# Reshaping a minibinder against an Acinetobacter VOC family protein

The surface covered by the binder consists of one face of a helix, a neighboring strand and the loops around them. It mixes charged side chains with nonpolar patches, and it belongs to a VOC family protein from Acinetobacter. All structures and binding effects described here are computed, not measured.

Target sequence: MRTRPRYFIYKGNLADMSNCFHLAYNVRDLNQCRDFYTKVLGCIEGRSTKTWIDLNFFGHQLSLHLGEPFSVSNTGLVDKYKVPMPHLGLILPMKEWEKLAQNLVAHHIQFIIPPSIRFKGKPGEQAIMFFSDPSGNPIEIKGFSNMTSIFAK

Starting sequence of the 94-residue minibinder: DNEYAYKLAAFGVENGTDENSYLYGRLALYLYNGSEKELKKSADKVIKVIKSGDEKKAKKLAKELKKLDKDVGDAAEDLMKEVFKLQKEKAKAQ

Computed backbone of the complex, before any changes:
């Protein structure tokens, strides 16, 4: 018997007003993607019209526009996986990554790269999961136990 | 397939707190990626123990799971301990 998962809402702090990233891309169905980004990924909806939506995407601005999505090819190589290029990426602290992964699993998300943790128990411990939005836009979410390791050599 | 990991993740979304939700995710992740069917079925046992509040059964289950897969056993132990800690704190506050 399948249970219906409750919605996840990311409660990111907007008080950090230094810099944030802005990204925009097309989606084939605005309402379907609105639901995905807000109800599954926990984004907070901002301004919108019939043809576009601004989202607070974990403290960054993501704008979805109704239209034909950009072309994607599976030309990247990460471990044993070929990954779609280009893609949107987000890095979270490990506990936030785990909370999001829980919600994605509960929503039966089809993963390109299943949620997994690498270098567990070590300073470079990081997690990855890779999936697509309903229009095929690829999304990679990474998690780090030590955020200073993001740029480690 | 992955119905057990889905069930545990859904239970965690429904019943977890801001403080312990990541532990439900961690266990669900290990079960999602695990290859052994009997290990995946442990999701039902963990849920049952959490609902019962029986710390003796939780310790026994964690020990059994660690023998099968240390990561799953450790994640289950951490989850159950944190859930019971919160339940005890709520009981004292009332």
């Amino acid at each position: 018997m399948r249970t219906r998962p409750r919605y996840f809402i990311y409660k990111g702090n907007l008080a950090d007003m230094s810099n944030c990233f802005h990204l925009a891309y097309n989606v084939r169905d605005l309402n379907q993607c609105r639901d995905f980004y807000t109800k599954v990924l926990g984004c907070i909806e901002g301004r919108s019209t019939k043809t576009w939506i601004d989202l607070n995407f974990f403290g960054h601005q993501l704008s979805l526009h109704l239209g034909e999505p950009f072309s994607v090819s599976n030309t990247g190589l990460v471990d044993k996986y070929k990954v779609p290029m280009p893609h949107l990426g987000l890095i979270l602290p490990m506990k936030e990554w785990e909370k999001l992964a829980q919600n994605l699993v509960a929503h039966h998300i089809q993963f390109i790269i299943p949620p997994s943790i690498r270098f567990k128990g070590k300073p470079g411990e990081q997690a990855i999961m890779f999936f697509s939005d309903p229009s095929g836009n690829p999304i990679e979410i990474k998690g780090f136990s030590n955020m200073t390791s993001i740029f480690a050599k | 397939d992955n119905e057990y990991a889905y069930k545990l993740a859904a239970f965690g979304v429904e019943n977890g707190t801001d403080e312990n939700s990541y532990l439900y995710g961690r266990l669900a992740l290990y079960l999602y990626n695990g290859s052994e069917k009997e290990l995946k079925k442990s999701a039902d046992k963990v849920i049952k123990v959490i609902k019962s509040g029986d710390e003796k059964k939780a310790k026994k289950l964690a020990k059994e799971l660690k023998k099968l897969d240390k990561d799953v056993g450790d994640a289950a132990e951490d989850l159950m301990k944190e859930v019971f800690k919160l339940q005890k704190e709520k009981a004292k506050a009332q």

The binder's first helix lies against target residues Q102, V105, A106 and H108. Its second helix runs from target K95, E98 and K99 past P115 and I117 to K120, which also pairs with binder D71. Each design changes the baseline, the best sequence so far, and is compared with it.

## Design 1: D18->L

The D18->L variant looks like a worse binder than the baseline in the prediction. Binder D18 sits in the loop between the first two helices and only grazes target K99. Leucine removes a negative charge near that lysine and probably leaves a hydrophobic group exposed. The variant has no reliable docked position, so its contacts are unknown.

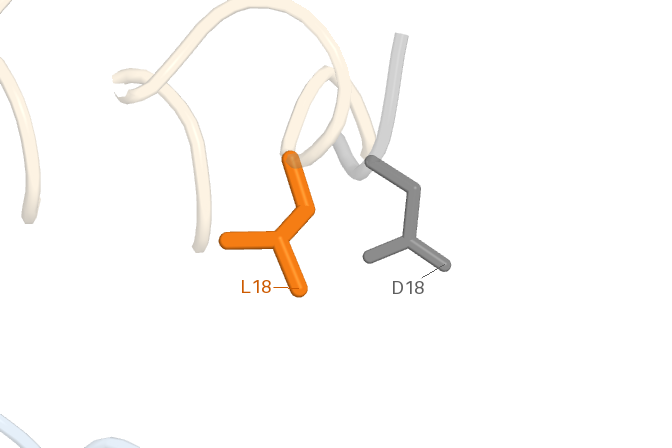
D18->L is laid onto the baseline pose, with the old side chain gray and the new one orange; target residues, blue in these close-ups, are too distant to appear. Here and below, any dashes link polar atoms that lie close in one sampled model; the discussion ignores those that don't recur across predictions.

## Design 2: D18->F

D18->F greatly weakens predicted affinity. Phenylalanine also removes the charge near target K99, and the model cannot place the binder with confidence. A large ring needs a surface to rest on, which this peripheral loop may not reach.

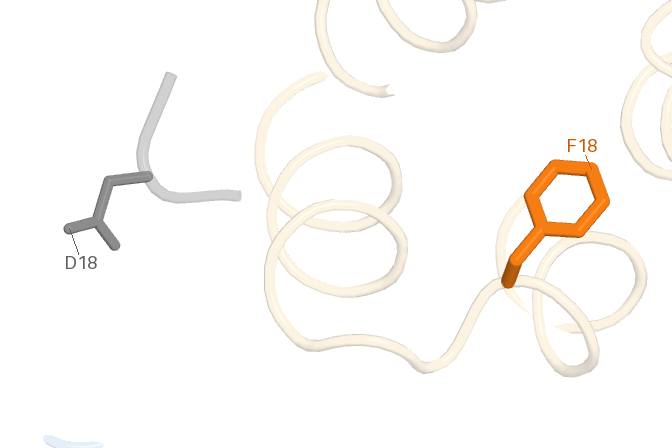
D18->F is laid onto the baseline pose, with no target residue near enough to draw.

## Design 3: D18->Y

For the D18->Y variant, computed affinity falls. The pose stays uncertain even with a polar hydroxyl on the ring. Taken together, the replacements at binder position 18 suggest that aspartate's charge or small size matters, either to the approach to target K99 or to the loop's own shape.

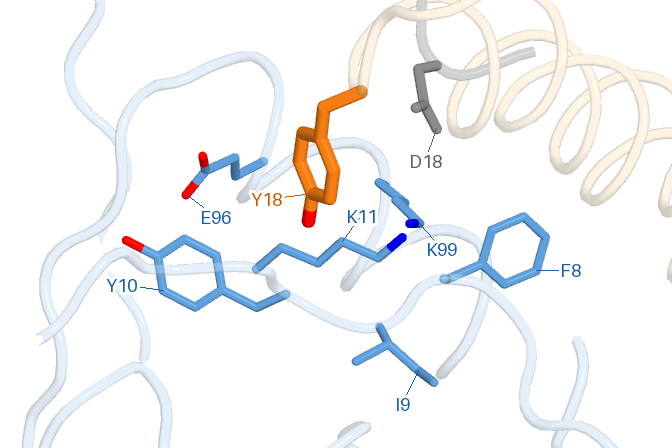
D18->Y is shown with target residues including Y10, K11, E96 and K99.

## Design 4: Y22->K

In the model, binding drops sharply after Y22->K. Binder Y22, in the second helix, lies against target K95, E98 and K99, whose long side chains offer carbon surface to a ring. No dependable pose emerges with lysine, which likely gives up that packing while bringing positive charge close to the target's lysines.

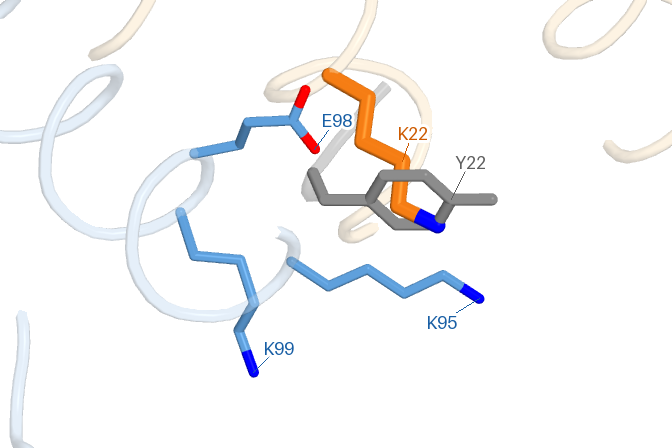
Y22->K is laid onto the baseline pose beside target K95, E98 and K99.

## Design 5: R26->H

The predicted result of R26->H is a large loss of binding. One helical turn beyond Y22, binder R26 rests against target E98 and forms a salt bridge with it. Histidine is shorter and mostly neutral, so it probably cannot keep that pairing, and the docking becomes uncertain.

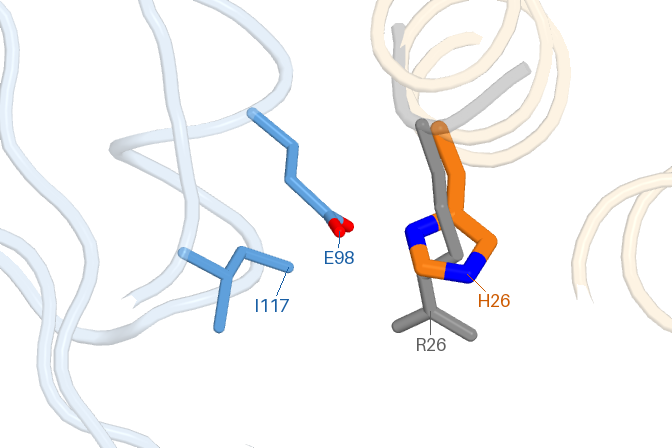
R26->H is shown with target E98 and I117.

## Design 6: N33->D

The N33->D variant is expected to bind much worse than the baseline. At the end of the binder's second helix, N33 hydrogen-bonds to the backbone of target P115. Proline has no backbone NH, so its carbonyl needs a donor. Aspartate keeps asparagine's shape but cannot normally donate, which may explain why the variant finds no settled pose.

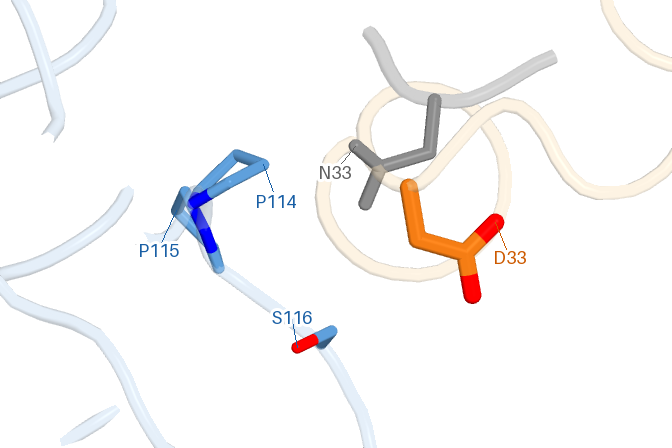
N33->D is shown with target P114, P115 and S116.

## Design 7: A9->V

A9->V markedly weakens modelled affinity. Binder A9, in the first helix, nestles against target Q102, V105 and A106. Branched valine plausibly crowds this close meeting of helices, although no trustworthy pose is available to confirm it.

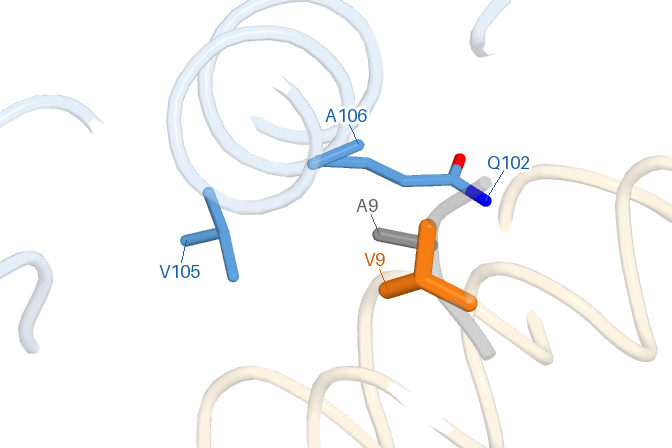
A9->V is shown with target Q102, V105 and A106.

## Design 8: A9->E

For the A9->E variant, predicted affinity falls steeply. Glutamate brings both length and charge to the largely nonpolar spot beside target V105 and A106, and the binder's placement is again unresolved. Since valine and glutamate are both larger than alanine, limited room is the simplest shared explanation.

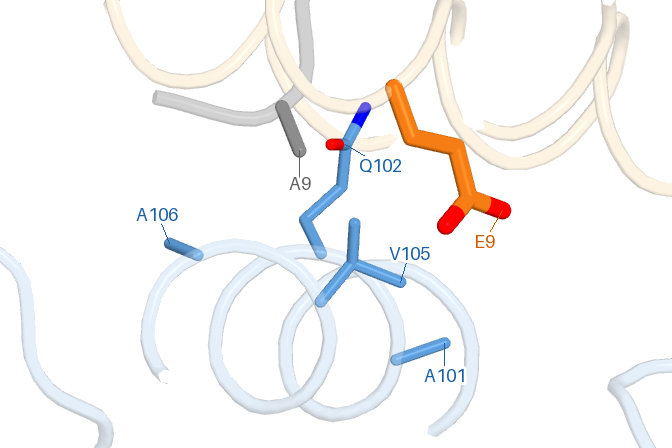
A9->E is shown with target A101, Q102, V105 and A106.

## Design 9: G34->A

Computed binding rises sharply after G34->A. Binder position 34, in the loop just after the second helix, makes no lasting target contact as either glycine or alanine. Elsewhere, binder Y24 now packs against target Q102. The contacts alone do not explain so large a gain, but alanine restricts backbone motion and may steady the helix end that carries N33. This design becomes the baseline.

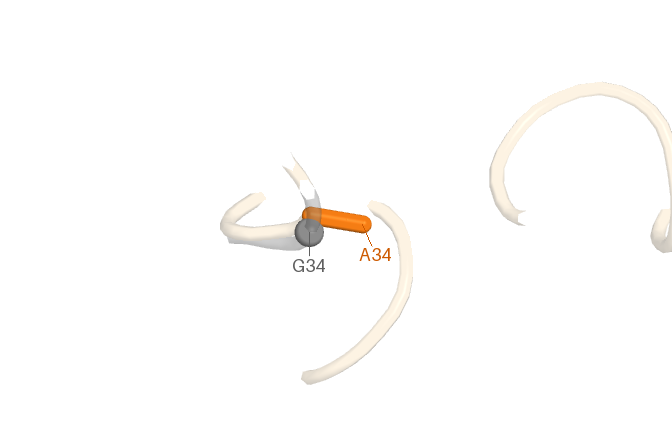
G34->A is shown, with no target residue near enough to draw.

## Design 10: Q87->R

With Q87->R, the predicted result is rough parity with the baseline. This position in the binder's fifth helix has no persistent target contact before or after, so the added charge presumably has little to act on. The baseline keeps glutamine.

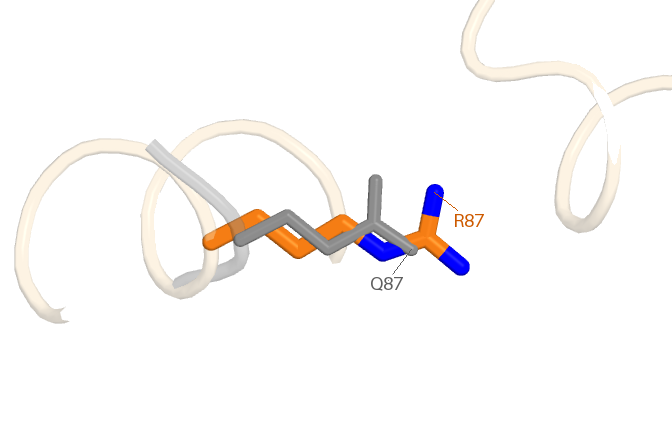
Q87->R is shown, with no target residue within drawing range.

## Design 11: Y30->E

The Y30->E variant looks like a far worse binder than the baseline in the model. Binder Y30, in the second helix, lies against target K120, and glutamate replaces that packing with a salt bridge. Binder D18 also pairs with target R6, and the backbone of binder A9 hydrogen-bonds to target Q102.

More polar contacts need not make a better interface. Charged groups must shed water to pair, and these pairs may repay less than the ring's packing did. Tyrosine stays.

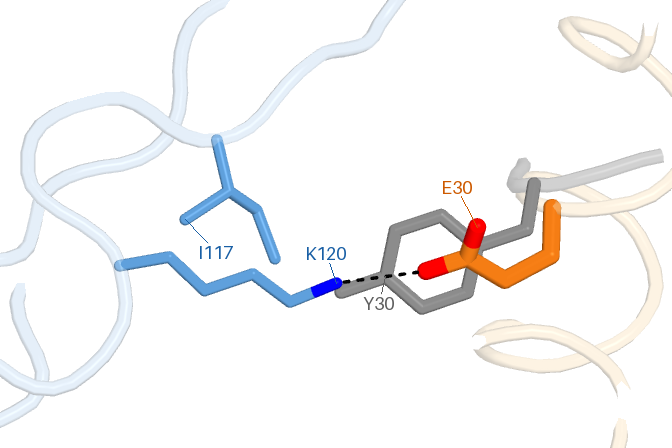
Y30->E is shown with target I117 and K120.

## Design 12: A28->L

A28->L greatly improves predicted affinity. Alanine at this position in the binder's second helix makes no sustained target contact, whereas leucine reaches target Q102 and V105. It probably fills an empty space with nonpolar surface.

The neighbors adjust as well. Binder Y6 shifts from target V105 to A106, the backbone of binder A9 hydrogen-bonds to Q102, and binder L29 picks up contact with S116. Binder V13 loses target Q102, and binder Y32 loses F111. The new baseline is A28->L/G34->A.

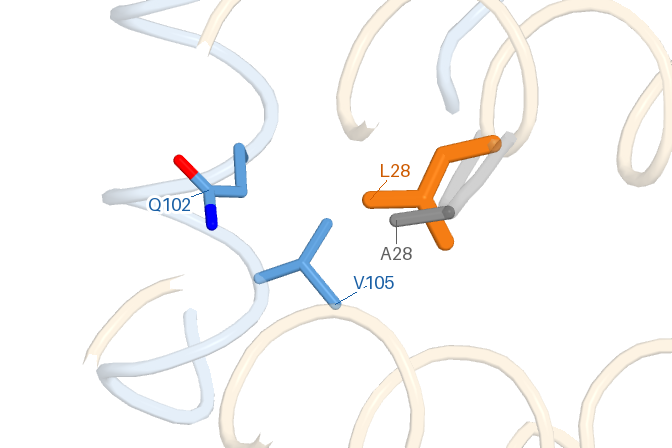
A28->L is shown with target Q102 and V105.

## Design 13: Y32->F

For the Y32->F variant, computed affinity stays about level. Binder Y32, late in the second helix, rests on target P114 and P115. Phenylalanine keeps those contacts and adds V105, while binder Y6 loses target A106. The ring, well suited to stacking on proline, seems to matter more than the hydroxyl. The change is not carried forward.

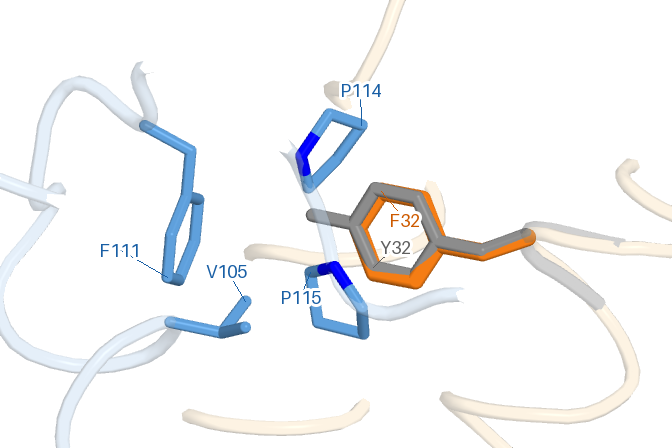
Y32->F is shown with target V105, F111, P114 and P115.

## Design 14: A9->V

On the current baseline, modelled binding drops steeply after A9->V. This time there is a pose to inspect: valine retains alanine's packing against target Q102, V105 and A106 but loses the backbone hydrogen bond to Q102. Binder Y6 also loses target A106, and binder L28 loses Q102. The extra bulk appears to wedge the helices apart, consistent with the earlier changes here, and alanine stays.

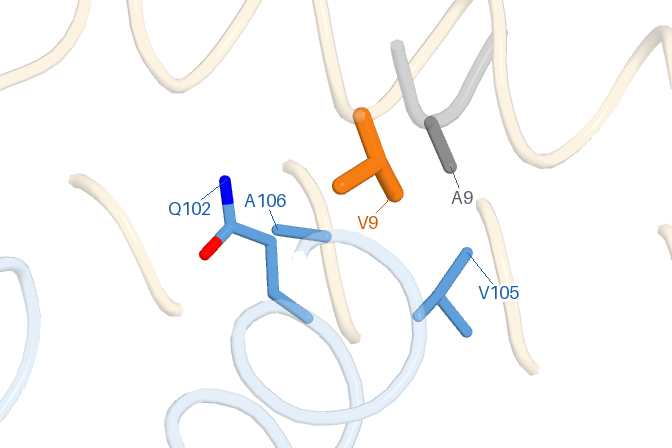
A9->V is shown with target Q102, V105 and A106.

## Design 15: G25->Y

The predicted result of G25->Y is a large loss relative to the baseline. Binder G25, in the second helix, only brushes target E98 and Q102, and the tyrosine variant cannot be docked reliably. Sparse contact need not mean spare room: glycine may be what lets the helices approach so closely.

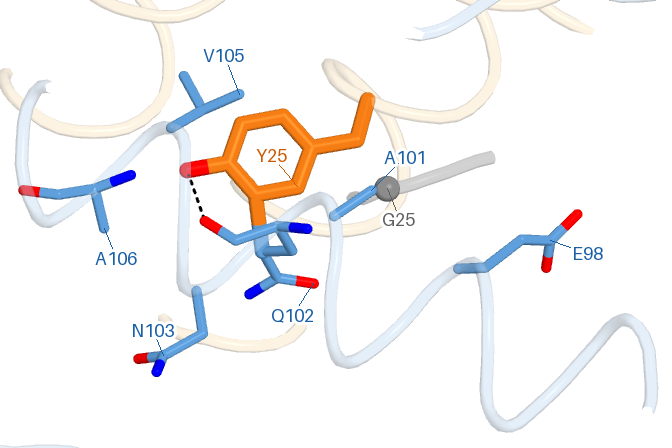
G25->Y is shown with target residues including E98, A101, Q102 and V105.

## The resulting design

The best design overall is A28->L/G34->A. It has a confidently modelled interface and is predicted to bind far better than the starting sequence.

Final sequence: DNEYAYKLAAFGVENGTDENSYLYGRLLLYLYNASEKELKKSADKVIKVIKSGDEKKAKKLAKELKKLDKDVGDAAEDLMKEVFKLQKEKAKAQ

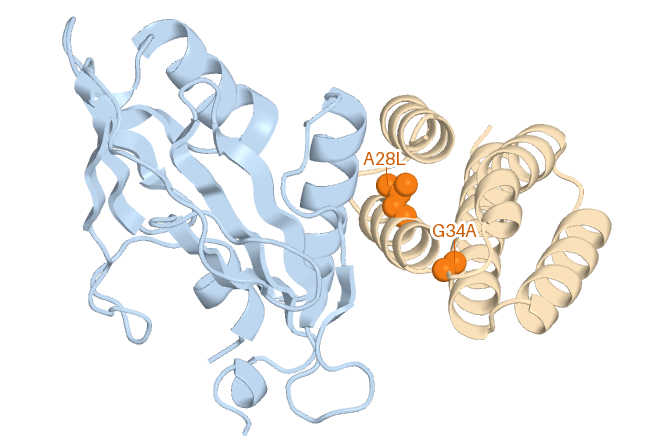
The final complex has the target in pale blue and the binder in pale orange, with the side chains changed from the start as orange spheres.

## What this target wants from a binder

Along the target helix, the predictions favor side chains matched to the available space: alanine at binder position 9, glycine at 25, and leucine at 28 to reach target Q102 and V105. Toward the helix's charged end, they favor binder D18 near target K99, the Y22 ring against K95 and K99, and R26 paired with E98.

Along the target strand and its loops, they favor tyrosine at binder position 30, which finally rests on target I117, and an aromatic ring at 32 over P114 and P115. Binder N33 supplies hydrogen bonds to the backbone of target P115 and I117, and alanine is preferred to glycine just after it. Binder Y6, Y24, L29 and D71 also contact the target, but their preferences are untested.

The predictions argue against added bulk at binder positions 9 and 25, large uncharged residues at 18, lysine at 22, histidine at 26, and acidic replacements at 30 or 33, even where a new salt bridge can form.